# Recognition of a DUF2316 family protein by a helical minibinder

The target was a DUF2316 family protein from Gleimia hominis, or possibly one domain of it.

Target sequence: MSINAKQCDATAHELQNLCNKLTVSPAWIATKLGYANEQYLHEVLAIAPSVNPAEVWRVRDFLCAVAAKEGVRVPAFSVLKSSMRSTAKMWFGNWEVPAVD

Starting minibinder, 89 residues: SLEKAAKKIVEEARVFAASKGASEHVKVNKAVKKALEKLLKYREKYKNSKEGRKIVKKYLYRLEKVGIDWYDKHGMEDLKNIFLLAFHQ

Computed backbone of the complex, before any changes:
């Protein structure tokens, strides 16, 4: 087991909680992100080992954009902090966030 | 041997990181990332060997510790947390 398992569990819960607060459906979210199905979205939200961390950040940023449009308060992310985006891009490469509309 | 090569990769990253102060965290990140990429290539190359998988897993953990120790030494909790995602594989 990796030293980081607890950090990933906490982050996955933060993402799931945000997603659950939104009025848009997981099916809609997956479609906007270009995912073939909701199964892959759920794997990204859970930070499954097979998932590229760049996709985790992409989902995080998209959900935050949707939350802003819905007037939903975004949680204080313990790992995926906005200030760390540049560091994440250095580690995982760039990602493109689709428009909410 | 695989173990000798994996050990060298991790030790070179440890020595490099030890030579760098807090302001050089980008250089440390890049060095550890490069070491990780090398170990991941070995993970793929030896994926059908029980002994190979054991060795690569051992040195992946050791490399993760190099990074953790460096970030802890310099009080860089947020950078450490991003780093930990890279090793969640």
């Amino acid at each position: 087991m990796s030293i980081n398992a607890k950090q990933c569990d906490a982050t996955a819960h933060e993402l799931q909680n945000l997603c659950n607060k939104l009025t848009v459906s997981p099916a809609w979210i997956a479609t906007k992100l270009g995912y073939a199905n909701e199964q892959y979205l759920h794997e990204v939200l859970a930070i499954a080992p097979s998932v590229n961390p760049a996709e985790v950040w992409r989902v995080r940023d998209f959900l935050c954009a949707v939350a802003a449009k819905e007037g939903v308060r975004v949680p204080a992310f313990s790992v995926l902090k906005s200030s760390m985006r540049s560091t994440a891009k250095m580690w995982f490469g760039n990602w493109e966030v689709p428009a909410v509309d | 041997s695989l173990e000798k090569a994996a050990k060298k990769i991790v030790e070179e990253a440890r020595v490099f990181a030890a030579s760098k102060g807090a302001s050089e965290h980008v250089k440390v990140n890049k060095a550890v990332k490069k070491a990780l990429e090398k170990l991941l290539k070995y993970r793929e190359k030896y994926k059908n060997s029980k002994e190979g998988r054991k060795i690569v897993k051992k040195y992946l953990y050791r490399l993760e510790k190099v990074g953790i120790d460096w970030y802890d030494k310099h009080g860089m909790e947020d950078l450490k947390n991003i780093f930990l995602l890279a090793f969640h594989q």

The site on the target combined a largely hydrophobic patch (W57, V79, M84, M90, W91 and F92) with the N-terminal stretch around I3, N4 and C8 and a loop containing I47. The binder laid helix 4 across this surface, while helix 2 met target M90 and W91 and helix 3 met target I3. All structures and binding effects described here were computed, not measured.

Each variant carried one or more swaps in the binder and was compared with the reference, the best design up to that point.

## N81Q/A86G/H88L

Binder N81 touched target V79, A86 lay against target W91 and F92, and H88 met target C8 and I47, hydrogen bonding to the latter's backbone. When these swaps were introduced, the prediction was much looser binding. No reliable bound arrangement emerged, so contacts could not explain the loss. The starting design remained the reference.

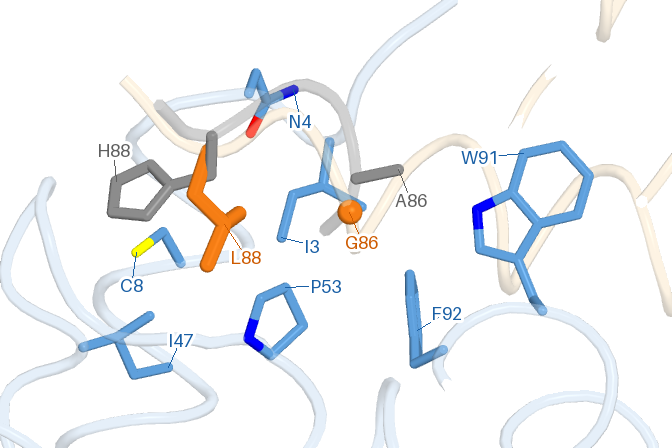
H88L and A86G near target C8, I47, W91 and F92, with old side chains gray, new ones orange and target residues blue. Throughout, dashed lines are the polar contacts of just the one model drawn; a bond that most other predictions lack is treated as absent in the text.

## E64Q/A86M

Binder E64 hydrogen bonded to target S2 and touched I3, while A86 sat against target W91 and F92. In this variant, predicted recognition was poorer, and neither swap was kept. The glutamine lost the bond to target S2, and the methionine retained only target F92. Contacts shifted along helix 2 as well, suggesting that the longer side chain at 86 may have nudged the binder aside.

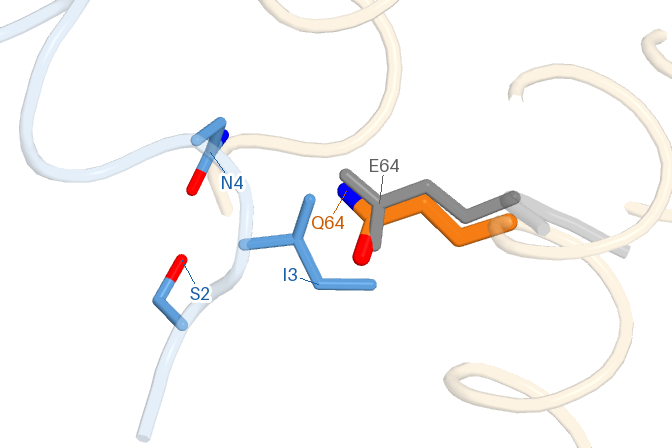
E64Q beside target S2, I3 and N4.

## V32L

Binder V32, in helix 2, rested on target W91. With V32L, the computed affinity rose, and the variant became the reference. Leucine kept the contact, and binder I82 now reached the same tryptophan. The slightly larger aliphatic group probably enclosed the indole ring more snugly.

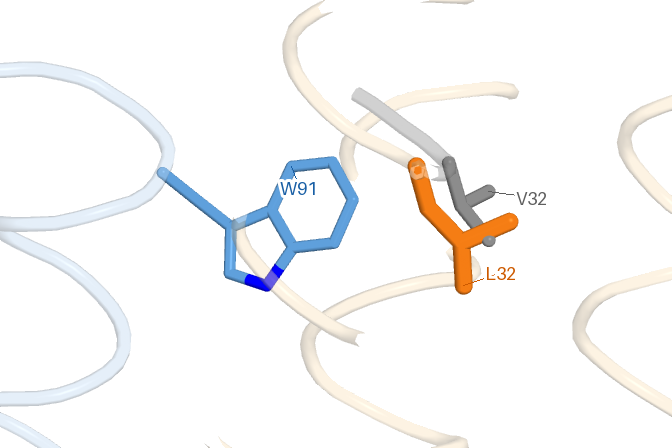
V32L beside target W91.

## N29L/L79E

Binder N29 touched target M90 from helix 2, and L79 touched target T87 from helix 4. The double swap gave what was predicted to be a better binder, and it became the reference. Binder L29 covered target M90 and W91, V26 gained contact with target M90, and E79 lay against target M84. Leucine plausibly suited the methionine and tryptophan better than a polar amide had, although either swap could have supplied the gain.

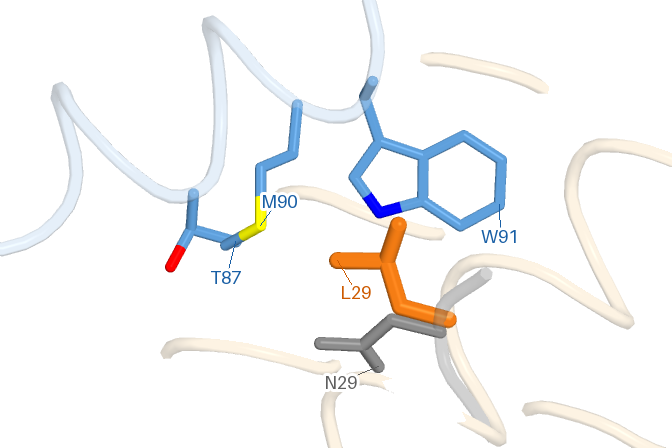
N29L with target T87, M90 and W91.

## Y71F/A86S/H88V

Binder Y71 grazed target W91, A86 met target W91 and F92, and H88 held target C8 and I47. This variant was modelled as binding far more loosely and was dropped. Although binder F71 reached target W91, L32 lost it, and the hydrogen bonds to the backbone of target I47 and M90 disappeared. Valine's side chain cannot hydrogen bond, and serine may have been too polar for its aromatic surroundings.

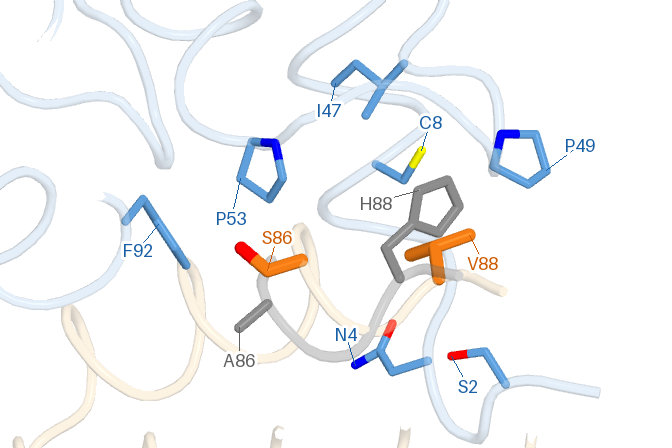
H88V and A86S with target C8, I47, P53 and F92.

## N81V/H88T

Binder N81 lay on target V79, and H88 engaged target C8 and I47. Introducing these swaps led to much looser predicted binding, so the reference stood. The valine added target Q7, but the threonine made only glancing contacts, and helix 3 left target I3. Threonine was probably too short to reproduce the histidine's hydrogen bond.

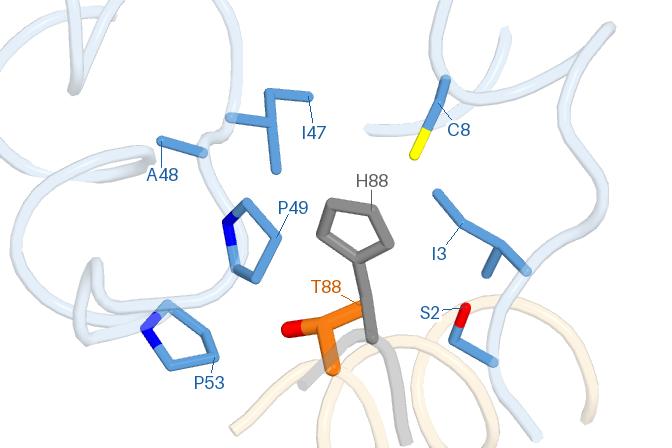
H88T near target C8, I47, P49 and P53.

## E64M

In the reference, binder E64 leaned on target I3. In the E64M variant, predicted recognition was essentially intact, and the reference was retained. Methionine found no lasting partner, and binder I68 and L84 lost their packing against target I3 and N4, respectively. These contacts apparently contributed little.

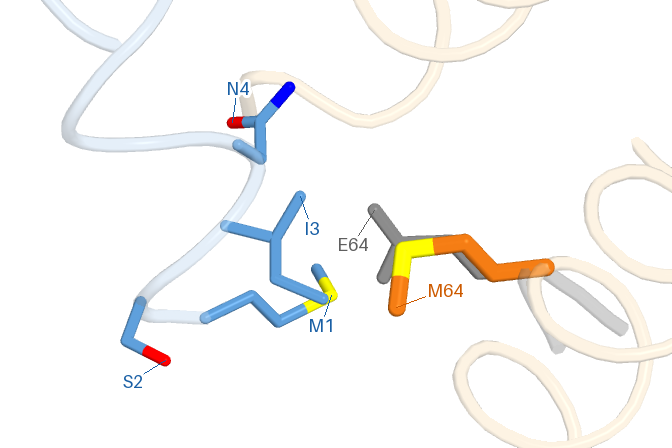
E64M near target M1, S2, I3 and N4.

## E79I/L85F/A86Y

Along binder helix 4, E79 touched target M84, L85 touched target P53 and F92, and A86 touched target W91 and F92. With these swaps, the computed affinity fell sharply, and none was kept. The phenylalanine reached widely, including to target T11, V56 and L80, and the tyrosine added target P53. However, binder I79 only skimmed the surface and I82 lost target W57. The adjacent new rings may have levered the helix out of its seat.

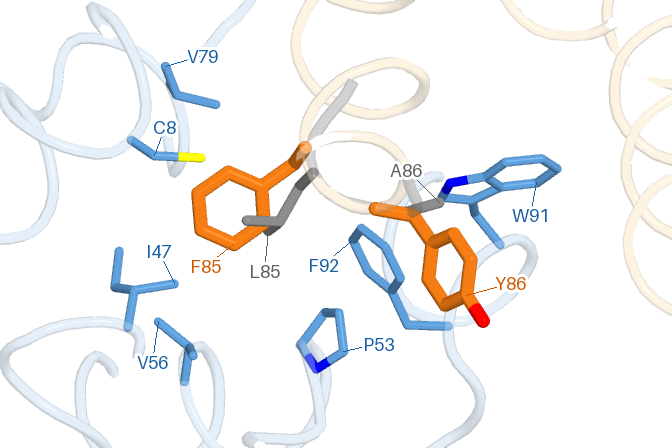
L85F and A86Y among target C8, I47, P53, V56, W91 and F92.

## L84M/A86I

Binder L84 touched target N4 and hydrogen bonded to it through its own backbone, while A86 faced target W91 and F92. The variant was predicted to be a far worse binder and was discarded. Methionine preserved the bond and added target I3 and Q7, but isoleucine lost target W91, and binder L85 slipped from target P53 and F92 toward V79. Crowding by the branched side chain at 86 was a plausible cause.

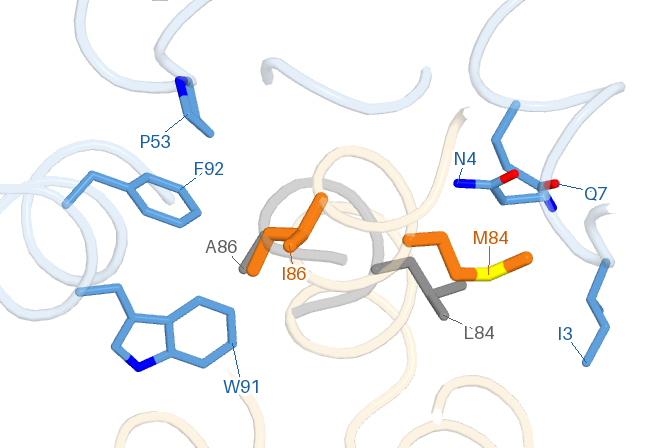
L84M and A86I with target I3, N4, Q7, W91 and F92.

## Y61R/E64D/L84F

Binder Y61 and E64 both touched target I3, and L84 engaged target N4. This combination was expected to bind much more loosely, leaving the reference unchanged. Neither new helix 3 residue held the target. The phenylalanine spread toward target C8, I47 and V79 but lost the backbone hydrogen bond, while binder I82 lost target W57 and F92. The added contacts seemed to come at the expense of central packing.

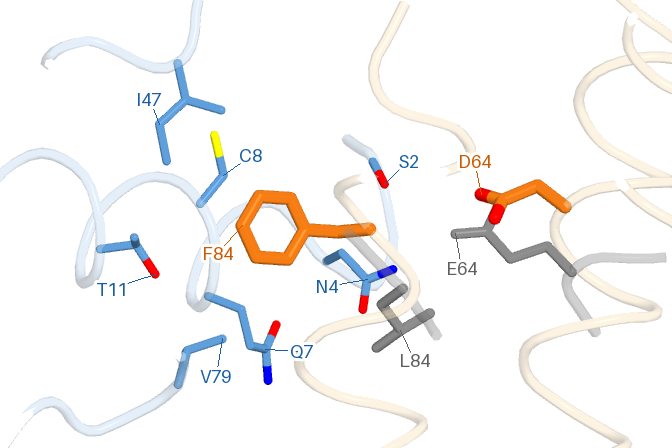
L84F and E64D with target S2, N4, Q7, C8, I47 and V79.

## E64D/Y71W/Q89M

Binder E64 touched target I3, while Y71 and Q89 only brushed target W91 and P49, respectively. Once these swaps were introduced, predicted binding was far looser, and they were not retained. The new tryptophan made no stable target contact, and binder L32 lost target W91. Extra bulk at 71 may have disturbed the binder's own packing, but the modest contact changes did not explain so large a loss.

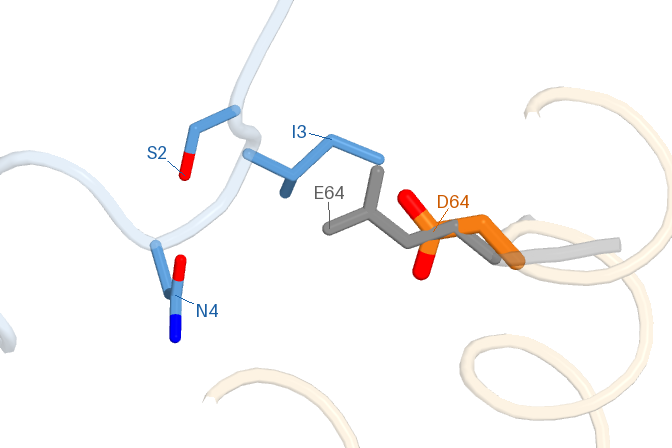
E64D beside target S2, I3 and N4.

## L32I/L40R/F83M

Binder L32 and F83 both lay against target W91, whereas L40 had no persistent contact. In this variant, predicted recognition was better, and it became the reference. Binder I32 and M83 stayed on target W91, R40 remained uninvolved in the interface, and Q89 gained target P53. Flexible methionine and a reshaped neighbour may have fitted the indole better, though no swap could be credited individually.

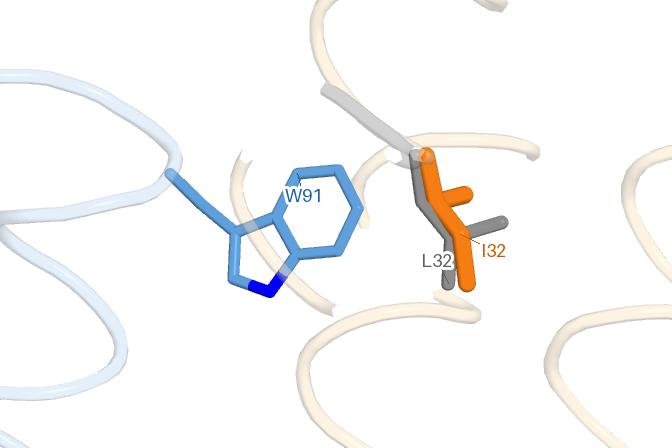
L32I beside target W91.

## L29F/E79D/A86D

Binder L29 covered target M90 and W91, E79 met target M84, and A86 met target W91 and F92. With these swaps, the modelled affinity dropped steeply, and the reference stood. The new residues kept the same partners, but binder V26 and K33 lost their contacts with target M90, and I82 lost target V79. Placing a carboxylate against aromatic rings at binder position 86 probably carried a desolvation cost.

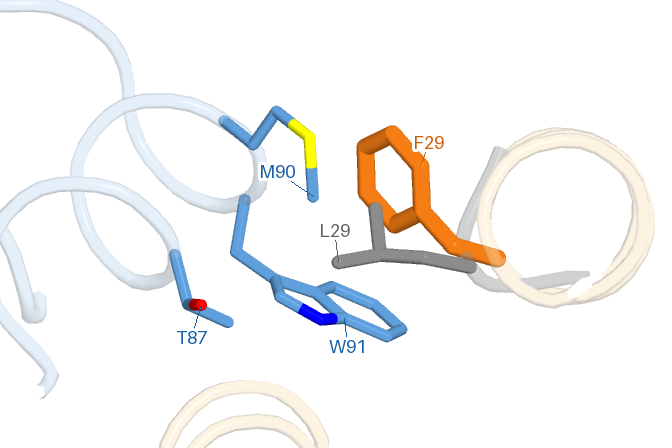
L29F with target T87, M90 and W91.

## N81D

Binder N81 now hydrogen bonded to target Q7 as well as touching V79. By prediction, N81D was probably a neutral change, and it was not carried forward. Aspartate kept the packing but lost the hydrogen bond, which suggested that this bond was worth little.

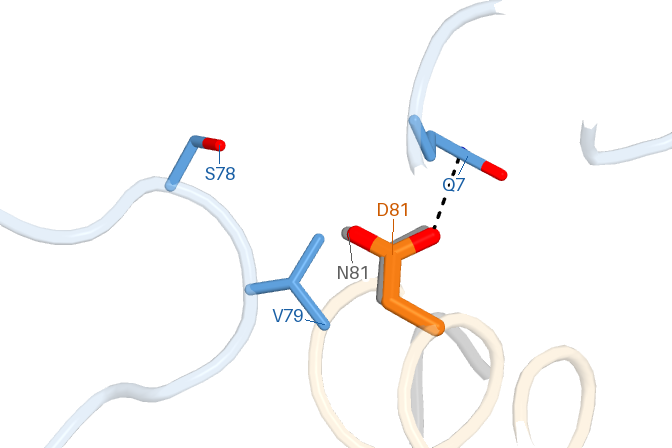
N81D near target Q7, S78 and V79.

## E64G

Binder E64 by now made only slight contact with target I3. The glycine variant was predicted to bind about as well as the reference, which stayed in place. The glancing contact persisted, while binder L84 gained target Q7 and H88 gained target N4. As with E64M, the glutamate appeared dispensable.

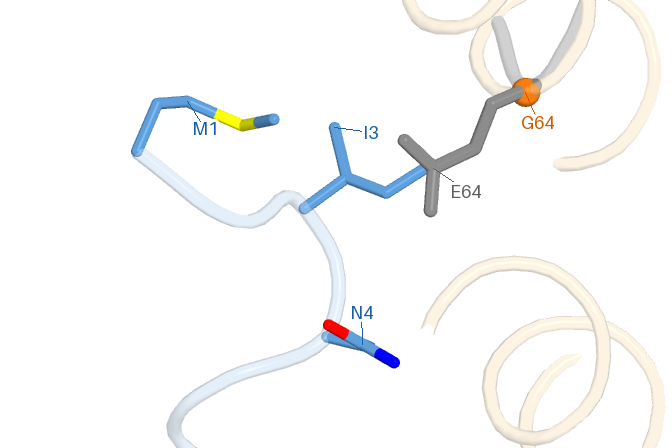
E64G near target M1, I3 and N4.

## M83W

Binder M83 rested against target W91. Introducing tryptophan gave much looser predicted binding, and the swap was rejected. The new ring still touched target W91, but binder I82 lost that residue and L29 lost target M90. Gains between binder E64 and target S2 and I3 did not compensate. Since phenylalanine had been accommodated here, size was a likelier problem than aromatic character.

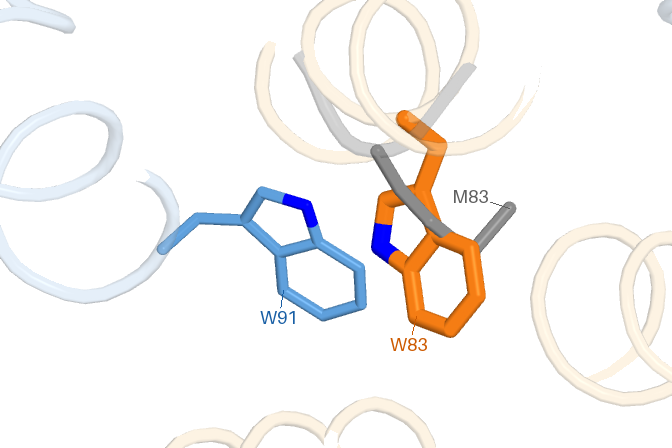
M83W beside target W91.

## The final design: N29L/V32I/L40R/L79E/F83M

The best design arose from the L32I/L40R/F83M variant. It was predicted to bind far better than the starting design, with a confidently modelled interface.

Final sequence: SLEKAAKKIVEEARVFAASKGASEHVKVLKAIKKALEKLRKYREKYKNSKEGRKIVKKYLYRLEKVGIDWYDKHGMEDEKNIMLLAFHQ

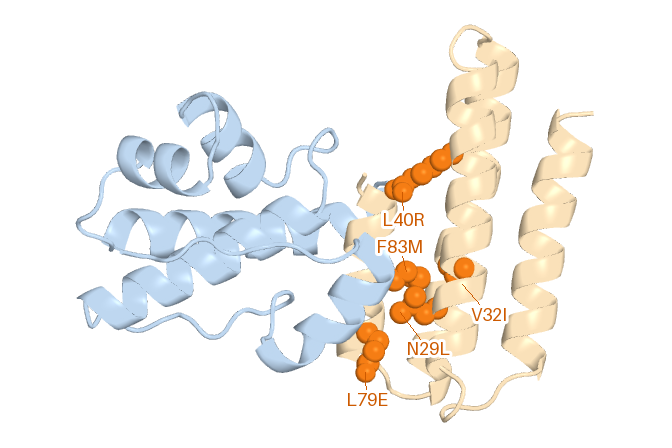
The final complex, with the target pale blue, the binder pale orange and side chains that differ from the start shown as orange spheres.

## What the target wants from a binder

The predictions favored medium-sized hydrophobic side chains around target M90 and W91: leucine at binder position 29, leucine or isoleucine at 32, and methionine at 83. Of the gains, only V32L was isolated, while tryptophan at 83 was harmful on its own.

Binder I82 formed the centre of the interface, spanning the patch that included target W57, V79, W91 and F92. Around it, binder D78 made a salt bridge with target K81, K33 hydrogen bonded to the backbone of target M90, and the L84 backbone bonded to target N4. Binder K33, D78 and I82 were never varied, so their importance was inferred from structure alone.

The predictions also favored keeping a small, nonpolar alanine at binder position 86, a histidine at 88 able to reach the backbone of target I47, and leucines at 84 and 85. Every variant that altered these positions fared worse, though always with accompanying swaps. Binder position 64 tolerated methionine or glycine, and 81 tolerated aspartate. The changes to avoid appeared to be added bulk on the contact face of helix 4, polarity at 86 and loss of the histidine's hydrogen bond, even when the replacement touched more of the target.